Interviewer: The target is the type II secretion system protein GspG C-terminal domain-containing protein from Candidatus Kaiserbacteria.

Target sequence: MLSSIILASLNGARKKGRDARRLSDLKQMQTALELHYSDNKAYPATLLPLVPASMAAVPTDPGSSSYTYISNTTNNNYYCIGATLEGTVPAPADGCDGAVQGGGFVEPTGNYRVGP

Starting nanobody, numbered sequentially along the chain: QVKLEESGGGSVQAGGSLRLSCAASGHTFSILSMGWFRQVPGKEREGVARINVDDGSTWYADSVRDRFTISQDNAKNTVYLQMNSLKLEDTAIYYCTLIFTPASTPGIQYMVWGQGTQVTVSS

The predicted pose of the binder on its target:
Amino acid sequence: MLSSIILASLNGARKKGRDARRLSDLKQMQTALELHYSDNKAYPATLLPLVPASMAAVPTDPGSSSYTYISNTTNNNYYCIGATLEGTVPAPADGCDGAVQGGGFVEPTGNYRVGP
Amino acid sequence: QVKLEESGGGSVQAGGSLRLSCAASGHTFSILSMGWFRQVPGKEREGVARINVDDGSTWYADSVRDRFTISQDNAKNTVYLQMNSLKLEDTAIYYCTLIFTPASTPGIQYMVWGQGTQVTVSS
């Protein structure tokens, strides 16, 4: 019983740690995107142009998931970044329009999304 | 930079046909899928059709199944949507979408969608 409680507590702490990293990574990417926007009056189509000028490297998900970056070829004032949080998802979880919906087709964009 | 060129929209009478095209260009190394969604102003976007580039498998919304066909060019990076037996409810802006993963950011999945092309179906 005590071993099961300790293991559950460690797994809970590890999930919180990964989610904290995910939230921090999203914030870092948003900051880099705003620096890029300040110079270019446009968000880029991918995260690659942010390196090295606006961020040192593109962060990657600390677990088995991926981050998602969404852009529009003609709306240069738009981006959406998504992550998949393992624990409690902060509200609002849909800070940008990241998913294609309807007809039972949804692209995975994570359960927590942020935009400009 | 990745670009999408959508074409083929327009006006057609109910029961008619249109063919939409979307060509992707730029430095895209690993296209996973291409597809279409549509939006009626004031309503949520809905997925229409998608094709997986590597195996050619397809998905269709129930509302367009058996009327619309998605296909890709043998040269890749181009997708077509053949729209037959068009109905009034098919009137929308149709957006091409592209999902890809560059080798330099393998942990990031990118989705790009285009400007959209208007399809208007009249009685």

Designer: Every structure and every effect on binding here comes from computation, not experiment.

Interviewer: Is Arg50His + Ile99Leu + Tyr110Gln predicted to improve on the starting sequence?

Designer: No, it's a large step backward, with no reliable pose. In the parent, CDR2's Arg50 rests against target Phe105, and CDR3's Tyr110 against target Thr46, Leu47 and Tyr69. Ile99, also in CDR3, makes no consistent contact. Shortening the arginine and removing the aromatic ring could each cost packing.

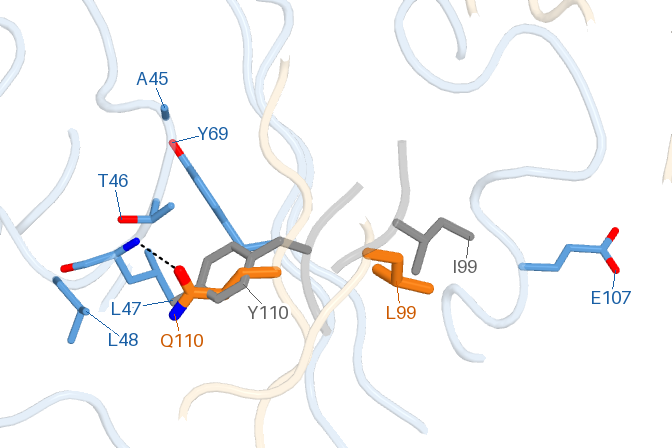
Tyr110Gln and Ile99Leu with target Thr46, Leu47, Tyr69 and Glu107; old side chains are gray, new ones orange and target residues blue. Here and below, any dashes link polar atoms that lie close in one sampled model; the description keeps to bonds found in a majority of the models.

Interviewer: Up, down or flat: predicted binding after Ile99Pro + Ser104Asn + Val112Asn?

Designer: Sharply down, again without a dependable pose. The old contacts explain little: in CDR3, Ser104 only brushes target Leu48, and Val112 grazes target Ala45, Ser71 and Thr73. Proline may distort the loop, or losing valine may loosen the stretch that pairs with the target's strand.

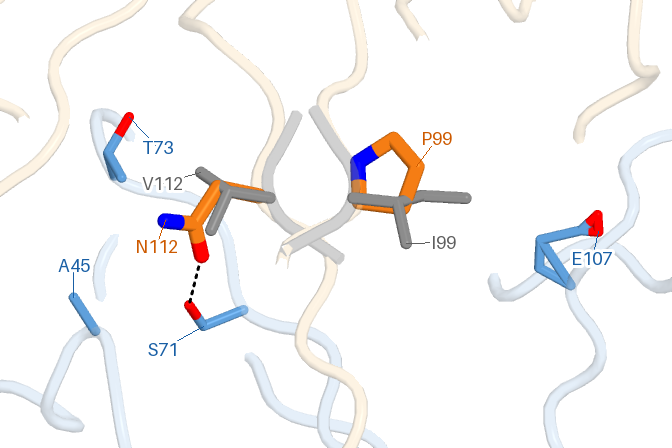
Val112Asn and Ile99Pro with target Ala45, Ser71, Thr73 and Glu107.

Interviewer: Summarise the predicted consequence of Arg50Gln + Thr105Lys + Tyr110Phe.

Designer: Greatly reduced binding in the model, and the pose is uncertain. Binder Thr105 in CDR3 normally lies against target Leu48 and Val58, a greasy spot that may suit lysine poorly. Position 110 loses only a hydroxyl, but Arg50 changes too, so I can't single out a cause.

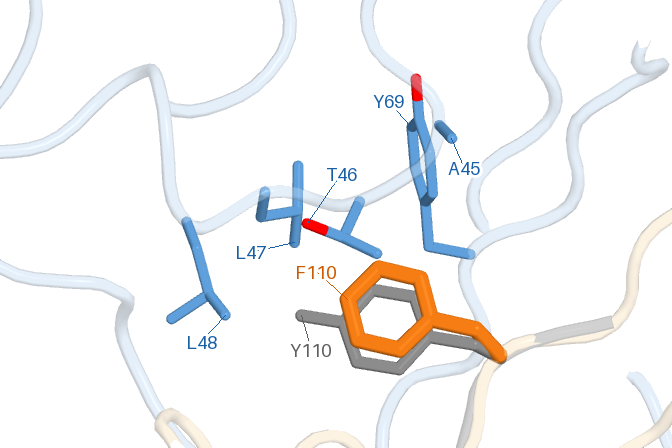
Tyr110Phe laid onto the parent's pose, with target Thr46, Leu47 and Tyr69.

Interviewer: Is Thr105Arg + Tyr110His predicted to bind less well than the parent?

Designer: Yes, far weaker binding is predicted, with no trustworthy placement. Arginine would bring a charge toward target Leu48 and Val58, while histidine offers target Leu47 and Tyr69 a smaller, more polar ring. Either could be costly.

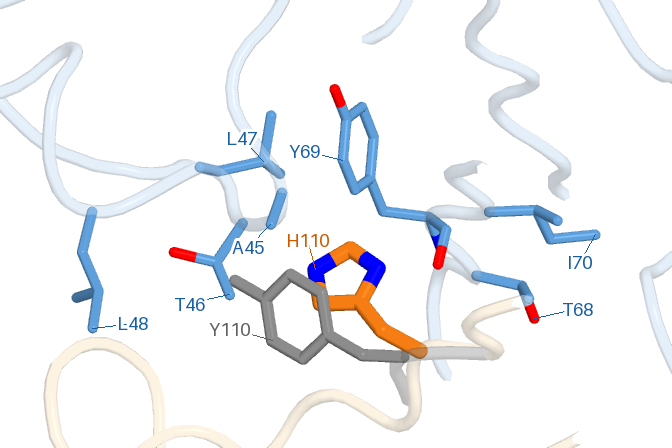
Tyr110His laid onto the parent's pose, with target Thr46, Leu47 and Tyr69.

Interviewer: Suppose we introduce Thr97Ile + Met111Ile. What happens?

Designer: Predicted binding increases greatly, and this becomes the parent sequence. At the base of CDR3, Thr97 has no stable contact, whereas Ile97 reaches target Phe105. Ile111 keeps methionine's backbone hydrogen bonds to target Tyr69 and Ser71 and its packing on target Ile70, and adds target Thr68. Framework Glu44 also meets target Gln101. Extra hydrophobic contact and isoleucine's preference for strands may both contribute.

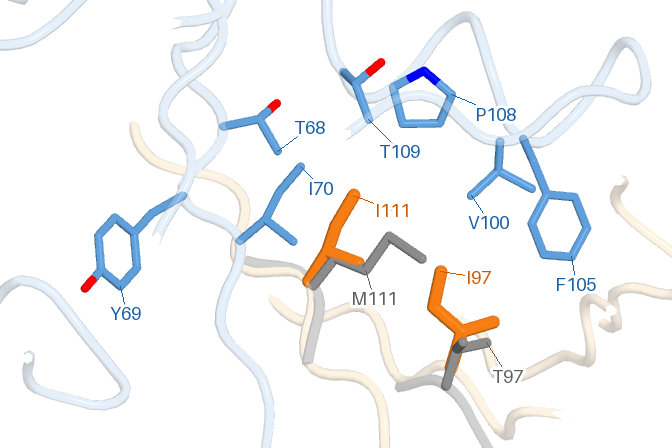
Met111Ile and Thr97Ile with target Thr68, Tyr69, Ile70 and Phe105.

Interviewer: Is Gln109Lys + Tyr110Ile + Val112Ser a predicted improvement over that parent?

Designer: No, it's a big setback, and no convincing pose emerges. CDR3's Gln109 pairs through its backbone with target Tyr67 and Tyr69, and hydrogen-bonds to target Thr68. Lysine could keep the backbone pairing, but might lose the other bond. Removing the neighbouring ring and valine may weaken this stretch further.

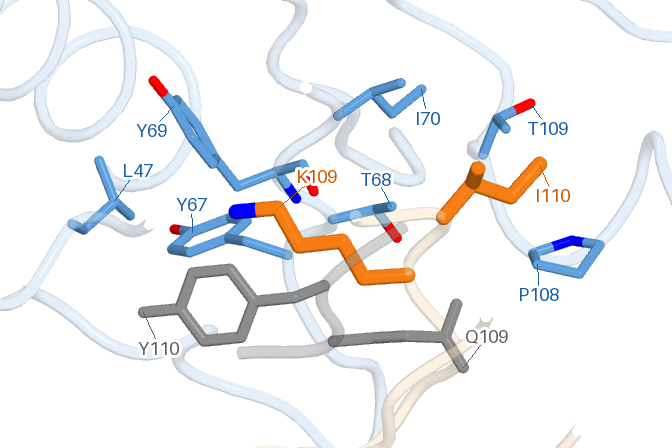
Gln109Lys and Tyr110Ile laid onto the parent's pose, with target Leu47, Tyr67, Thr68 and Tyr69.

Interviewer: Pro102Ile + Ile108Trp + Ile111Leu: up, down or flat?

Designer: Up, by prediction, so all three CDR3 mutations carry forward. Ile108 touches target Leu47, Val58 and Tyr67. Tryptophan spreads across target Met29, Leu47, Tyr67, Thr68, Tyr69 and Ile81, and hydrogen-bonds to the backbone of target Pro59. That suggests a roomy hydrophobic pocket with a polar anchor.

Ile102 reaches target Thr46 and Leu48, where proline has no lasting contact, and Leu111 preserves the strand pairing. Binder Ile99 gains target Pro108, though some packing disappears elsewhere. The credit belongs to the set.

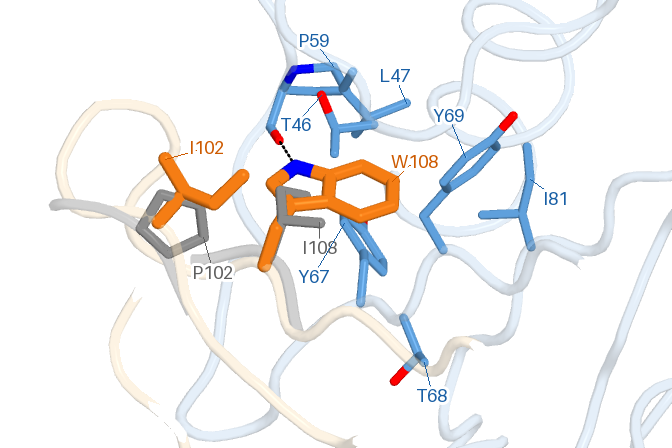
Ile108Trp and Pro102Ile with target Thr46, Leu47, Pro59, Tyr67, Tyr69 and Ile81.

Interviewer: How would you summarise Gly107Leu + Trp108Tyr + Val112Ser?

Designer: Much lower predicted binding. CDR3's Gly107 makes a backbone hydrogen bond with target Tyr67; leucine instead bonds to target Ser66 and leans on target Thr60. Tyr108 keeps the bond to target Pro59 but no longer reaches target Thr68, Tyr69 or Ile81. Ser112 gains a hydrogen bond to target Ser71, which apparently can't make up for the other changes.

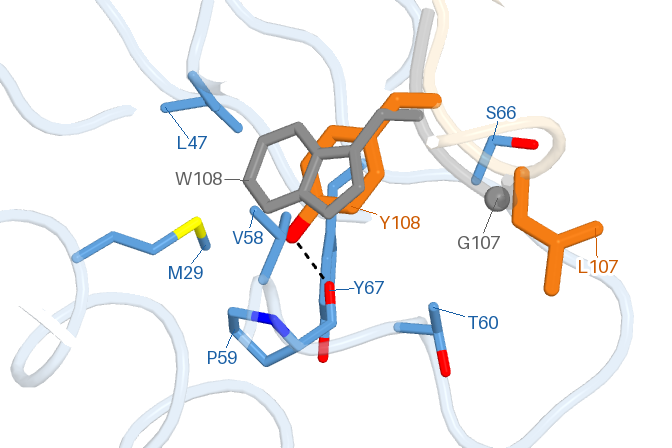
Trp108Tyr and Gly107Leu with target Met29, Leu47, Pro59, Thr60, Ser66 and Tyr67.

Interviewer: Should we expect Ile99Asn + Phe100Asp + Thr105Phe to bind less well than the parent?

Designer: Yes, much weaker binding is expected. The new phenylalanine packs against target Leu47, Leu48 and Val58, but binder Ile102 loses target Leu48 and binder Tyr110 loses target Leu47. It may simply displace its neighbours. Meanwhile, Asn99 hardly reaches target Pro108, and Asp100 gives up a light contact with target Thr46.

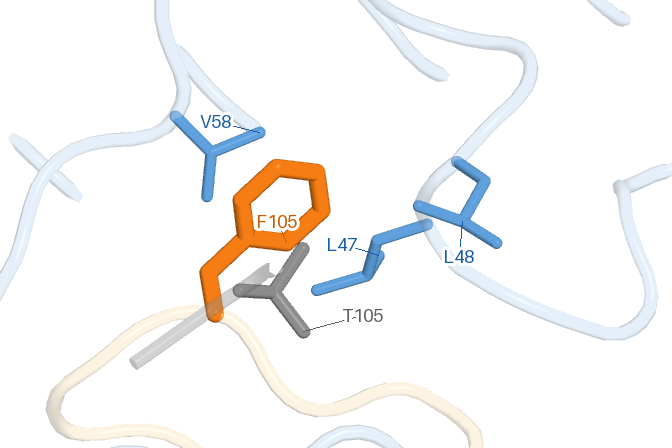
Thr105Phe with target Leu47, Leu48 and Val58.

Interviewer: What happens if we make Trp108Tyr + Tyr110Leu + Leu111Val?

Designer: Modelled binding decreases steeply. Val111 retains the backbone pairing and target Ile70. However, Tyr108 again falls short of target Tyr69 and Ile81, and Leu110 keeps target Thr46 while losing target Leu47 and Tyr69. I infer that backbone pairing needs the large rings packed alongside it.

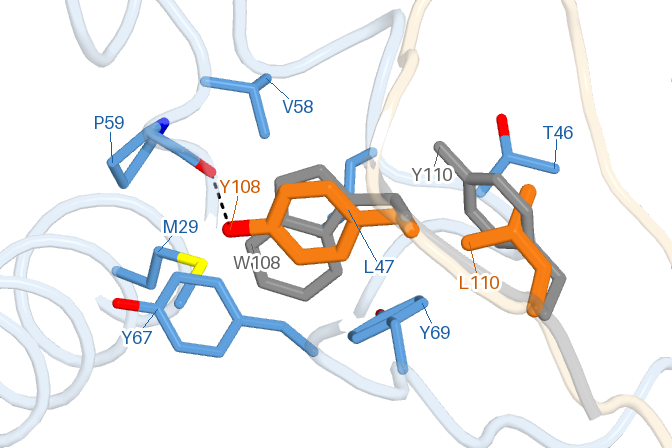
Trp108Tyr and Tyr110Leu with target Met29, Thr46, Leu47, Pro59, Tyr67 and Tyr69.

Interviewer: Does Ile97Arg + Ile99Asp + Gln109Phe improve on the parent?

Designer: Yes, it's a predicted improvement, and the new parent sequence. Arg97 trades packing on target Phe105 for a salt bridge with target Glu107, which binder Arg50 now also engages. CDR2's Asn52 picks up target Phe105. Phe109 keeps the backbone pairing and packs on target Ser66, Thr68 and Pro108, perhaps covering for Asp99, which lets go of that proline. Charge pairing and aromatic packing plausibly outweigh the losses, including framework Arg45's salt bridge to target Asp97.

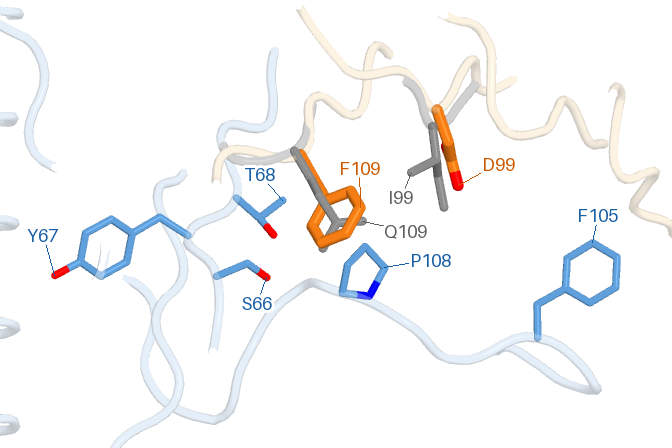
Gln109Phe and Ile99Asp with target Ser66, Thr68, Phe105 and Pro108.

Interviewer: Which way does predicted binding go after Phe29His + Asn52Ile + Gly107Pro?

Designer: Far down, with no settled pose. Phe29 in CDR1 has no regular target contact, while Asn52 touches target Phe105. Proline at 107 restricts the backbone and lacks an amide hydrogen, so it could disrupt glycine's pairing with target Tyr67, though that mutation isn't isolated here.

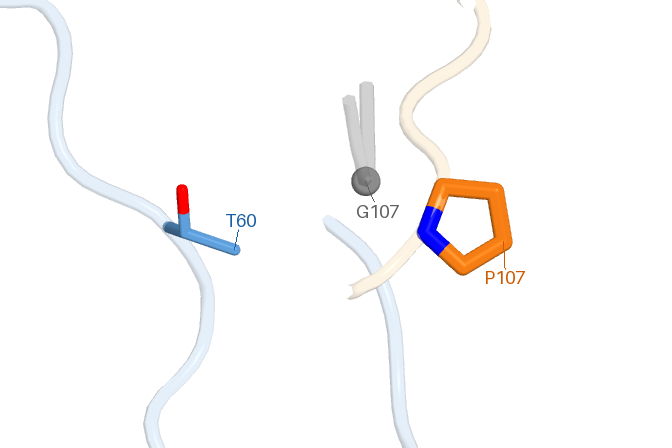
Gly107Pro laid onto the parent's pose, with target Thr60.

Interviewer: Sum up the expected effect of Pro106Gly + Tyr110Arg + Val112Asn.

Designer: Strongly reduced binding is predicted, and the complex can't be placed reliably. CDR3's Pro106 only skims target Thr60, and Val112's contacts are also light, so their value may lie in shaping the loop. Arginine replaces the ring lying against target Thr46, Leu47 and Tyr69 with a flexible, charged side chain, probably a poor match.

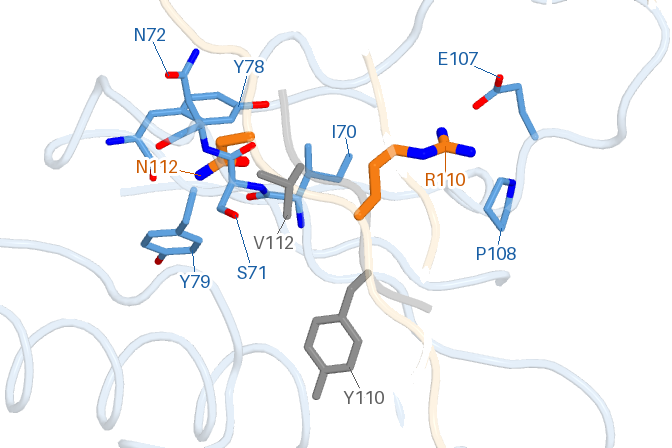
Tyr110Arg and Val112Asn laid onto the parent's pose, with target Ile70, Ser71, Asn72 and Glu107.

Interviewer: Would you anticipate a loss with Arg97Lys + Gly107Leu?

Designer: Yes, a large predicted loss. Lysine keeps the charge but not the salt bridge to target Glu107. Leu107 touches target Thr60 and loses the bond to target Tyr67. Farther away, framework Arg45 and Gly47 lose their backbone bonds to target Gln101, suggesting that the whole nanobody shifts.

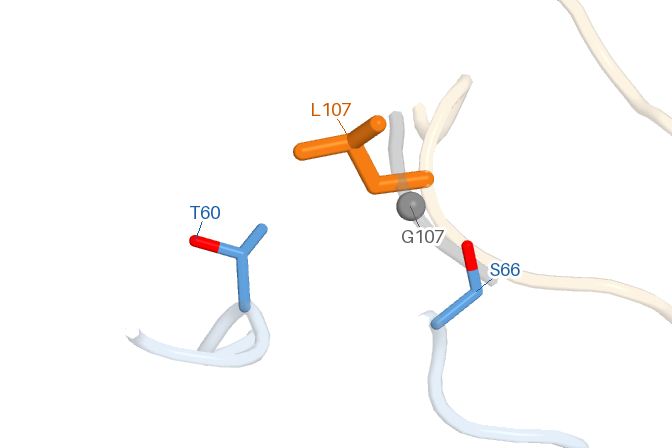
Gly107Leu with target Thr60 and Ser66.

Interviewer: And if we introduce Ser33Val + Asn52Ile + Gly107Leu?

Designer: Computed binding decreases sharply. CDR1's Ser33 grazes target Phe105 and Asn52 packs against it, but neither replacement holds any contact. Leu107 keeps the bond to target Tyr67 this time, so breaking that bond can't explain every leucine result. The framework bonds to target Gln101 vanish again, along with Arg50's salt bridge. Bulk at 107 may alter how the nanobody sits.

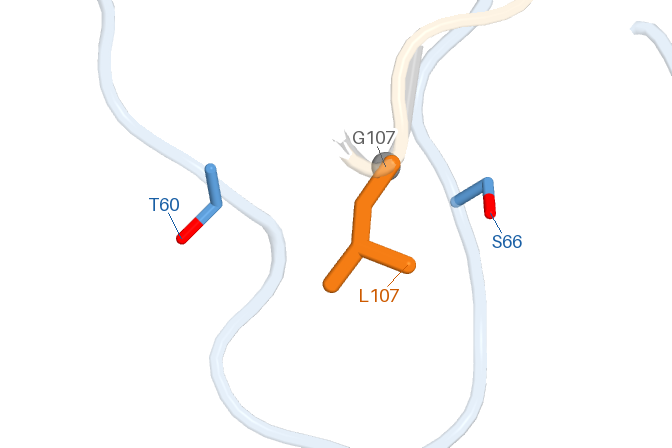
Gly107Leu beside target Thr60 and Ser66.

Interviewer: Is Phe100Tyr + Phe109Met + Leu111Tyr predicted to be an improvement?

Designer: No, it's a long step backward. Tyr111 adds packing on target Thr109 and a hydrogen bond to the backbone of target Pro108. But Met109 keeps only the backbone pairing, losing the ring's contacts with target Ser66, Thr68 and Pro108, and Tyr100 eases away from target Thr46. The framework also loses contacts with target Val100 and Gln101. The local gain seems too small to compensate.

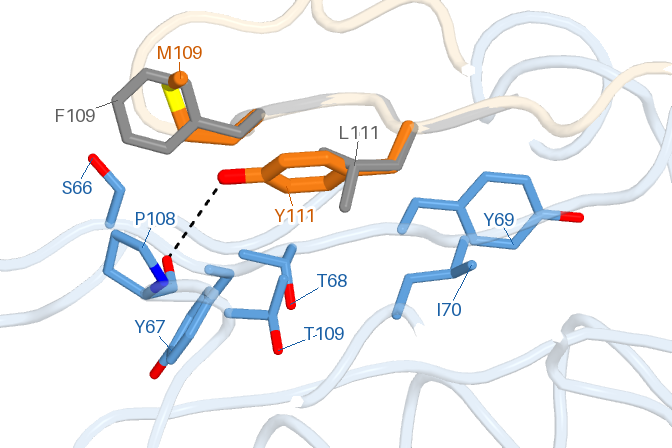
Leu111Tyr and Phe109Met with target Ser66, Thr68, Ile70, Pro108 and Thr109.

Interviewer: Which design is best overall?

Designer: The one carrying Thr97Arg + Ile99Asp + Pro102Ile + Ile108Trp + Gln109Phe + Met111Leu. It is predicted to bind far better than the start, with a confidently modelled interface.

Its sequence: QVKLEESGGGSVQAGGSLRLSCAASGHTFSILSMGWFRQVPGKEREGVARINVDDGSTWYADSVRDRFTISQDNAKNTVYLQMNSLKLEDTAIYYCRLDFTIASTPGWFYLVWGQGTQVTVSS

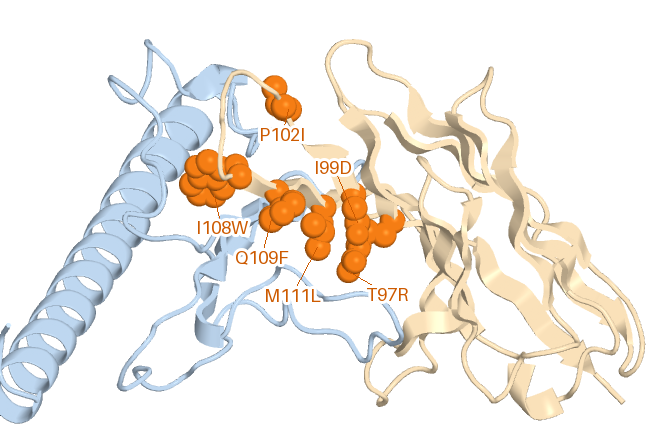
The whole final complex, target pale blue and binder pale orange, with side chains that differ from the start as orange spheres.

Interviewer: What does this target want from a binder?

Designer: The predictions favor an extended stretch, binder positions 107 to 113, pairing its backbone with target Tyr67, Tyr69, Ser71 and Thr73. Along it, they favor glycine at 107, tryptophan at 108 for the pocket around target Met29 and Ile81, and phenylalanine at 109 against target Thr68 and Pro108. Next come tyrosine at 110 against target Leu47 and Tyr69, leucine or isoleucine at 111 against target Ile70, and valine at 112.

Around that stretch, they favor a hydrophobic residue at 102 beside target Leu48, and arginines at 50 and 97 facing target Glu107. Binder Asn52 and Trp59 should stay against target Phe105, and the framework against target Val100 and Gln101.

They disfavor replacing Gly107, Tyr110 or Val112, shrinking Trp108, and putting a bulky or positively charged residue at binder position 105. New contacts appear to help little when they displace existing ones. Since the mutations always come in combinations, each single-position preference remains an inference.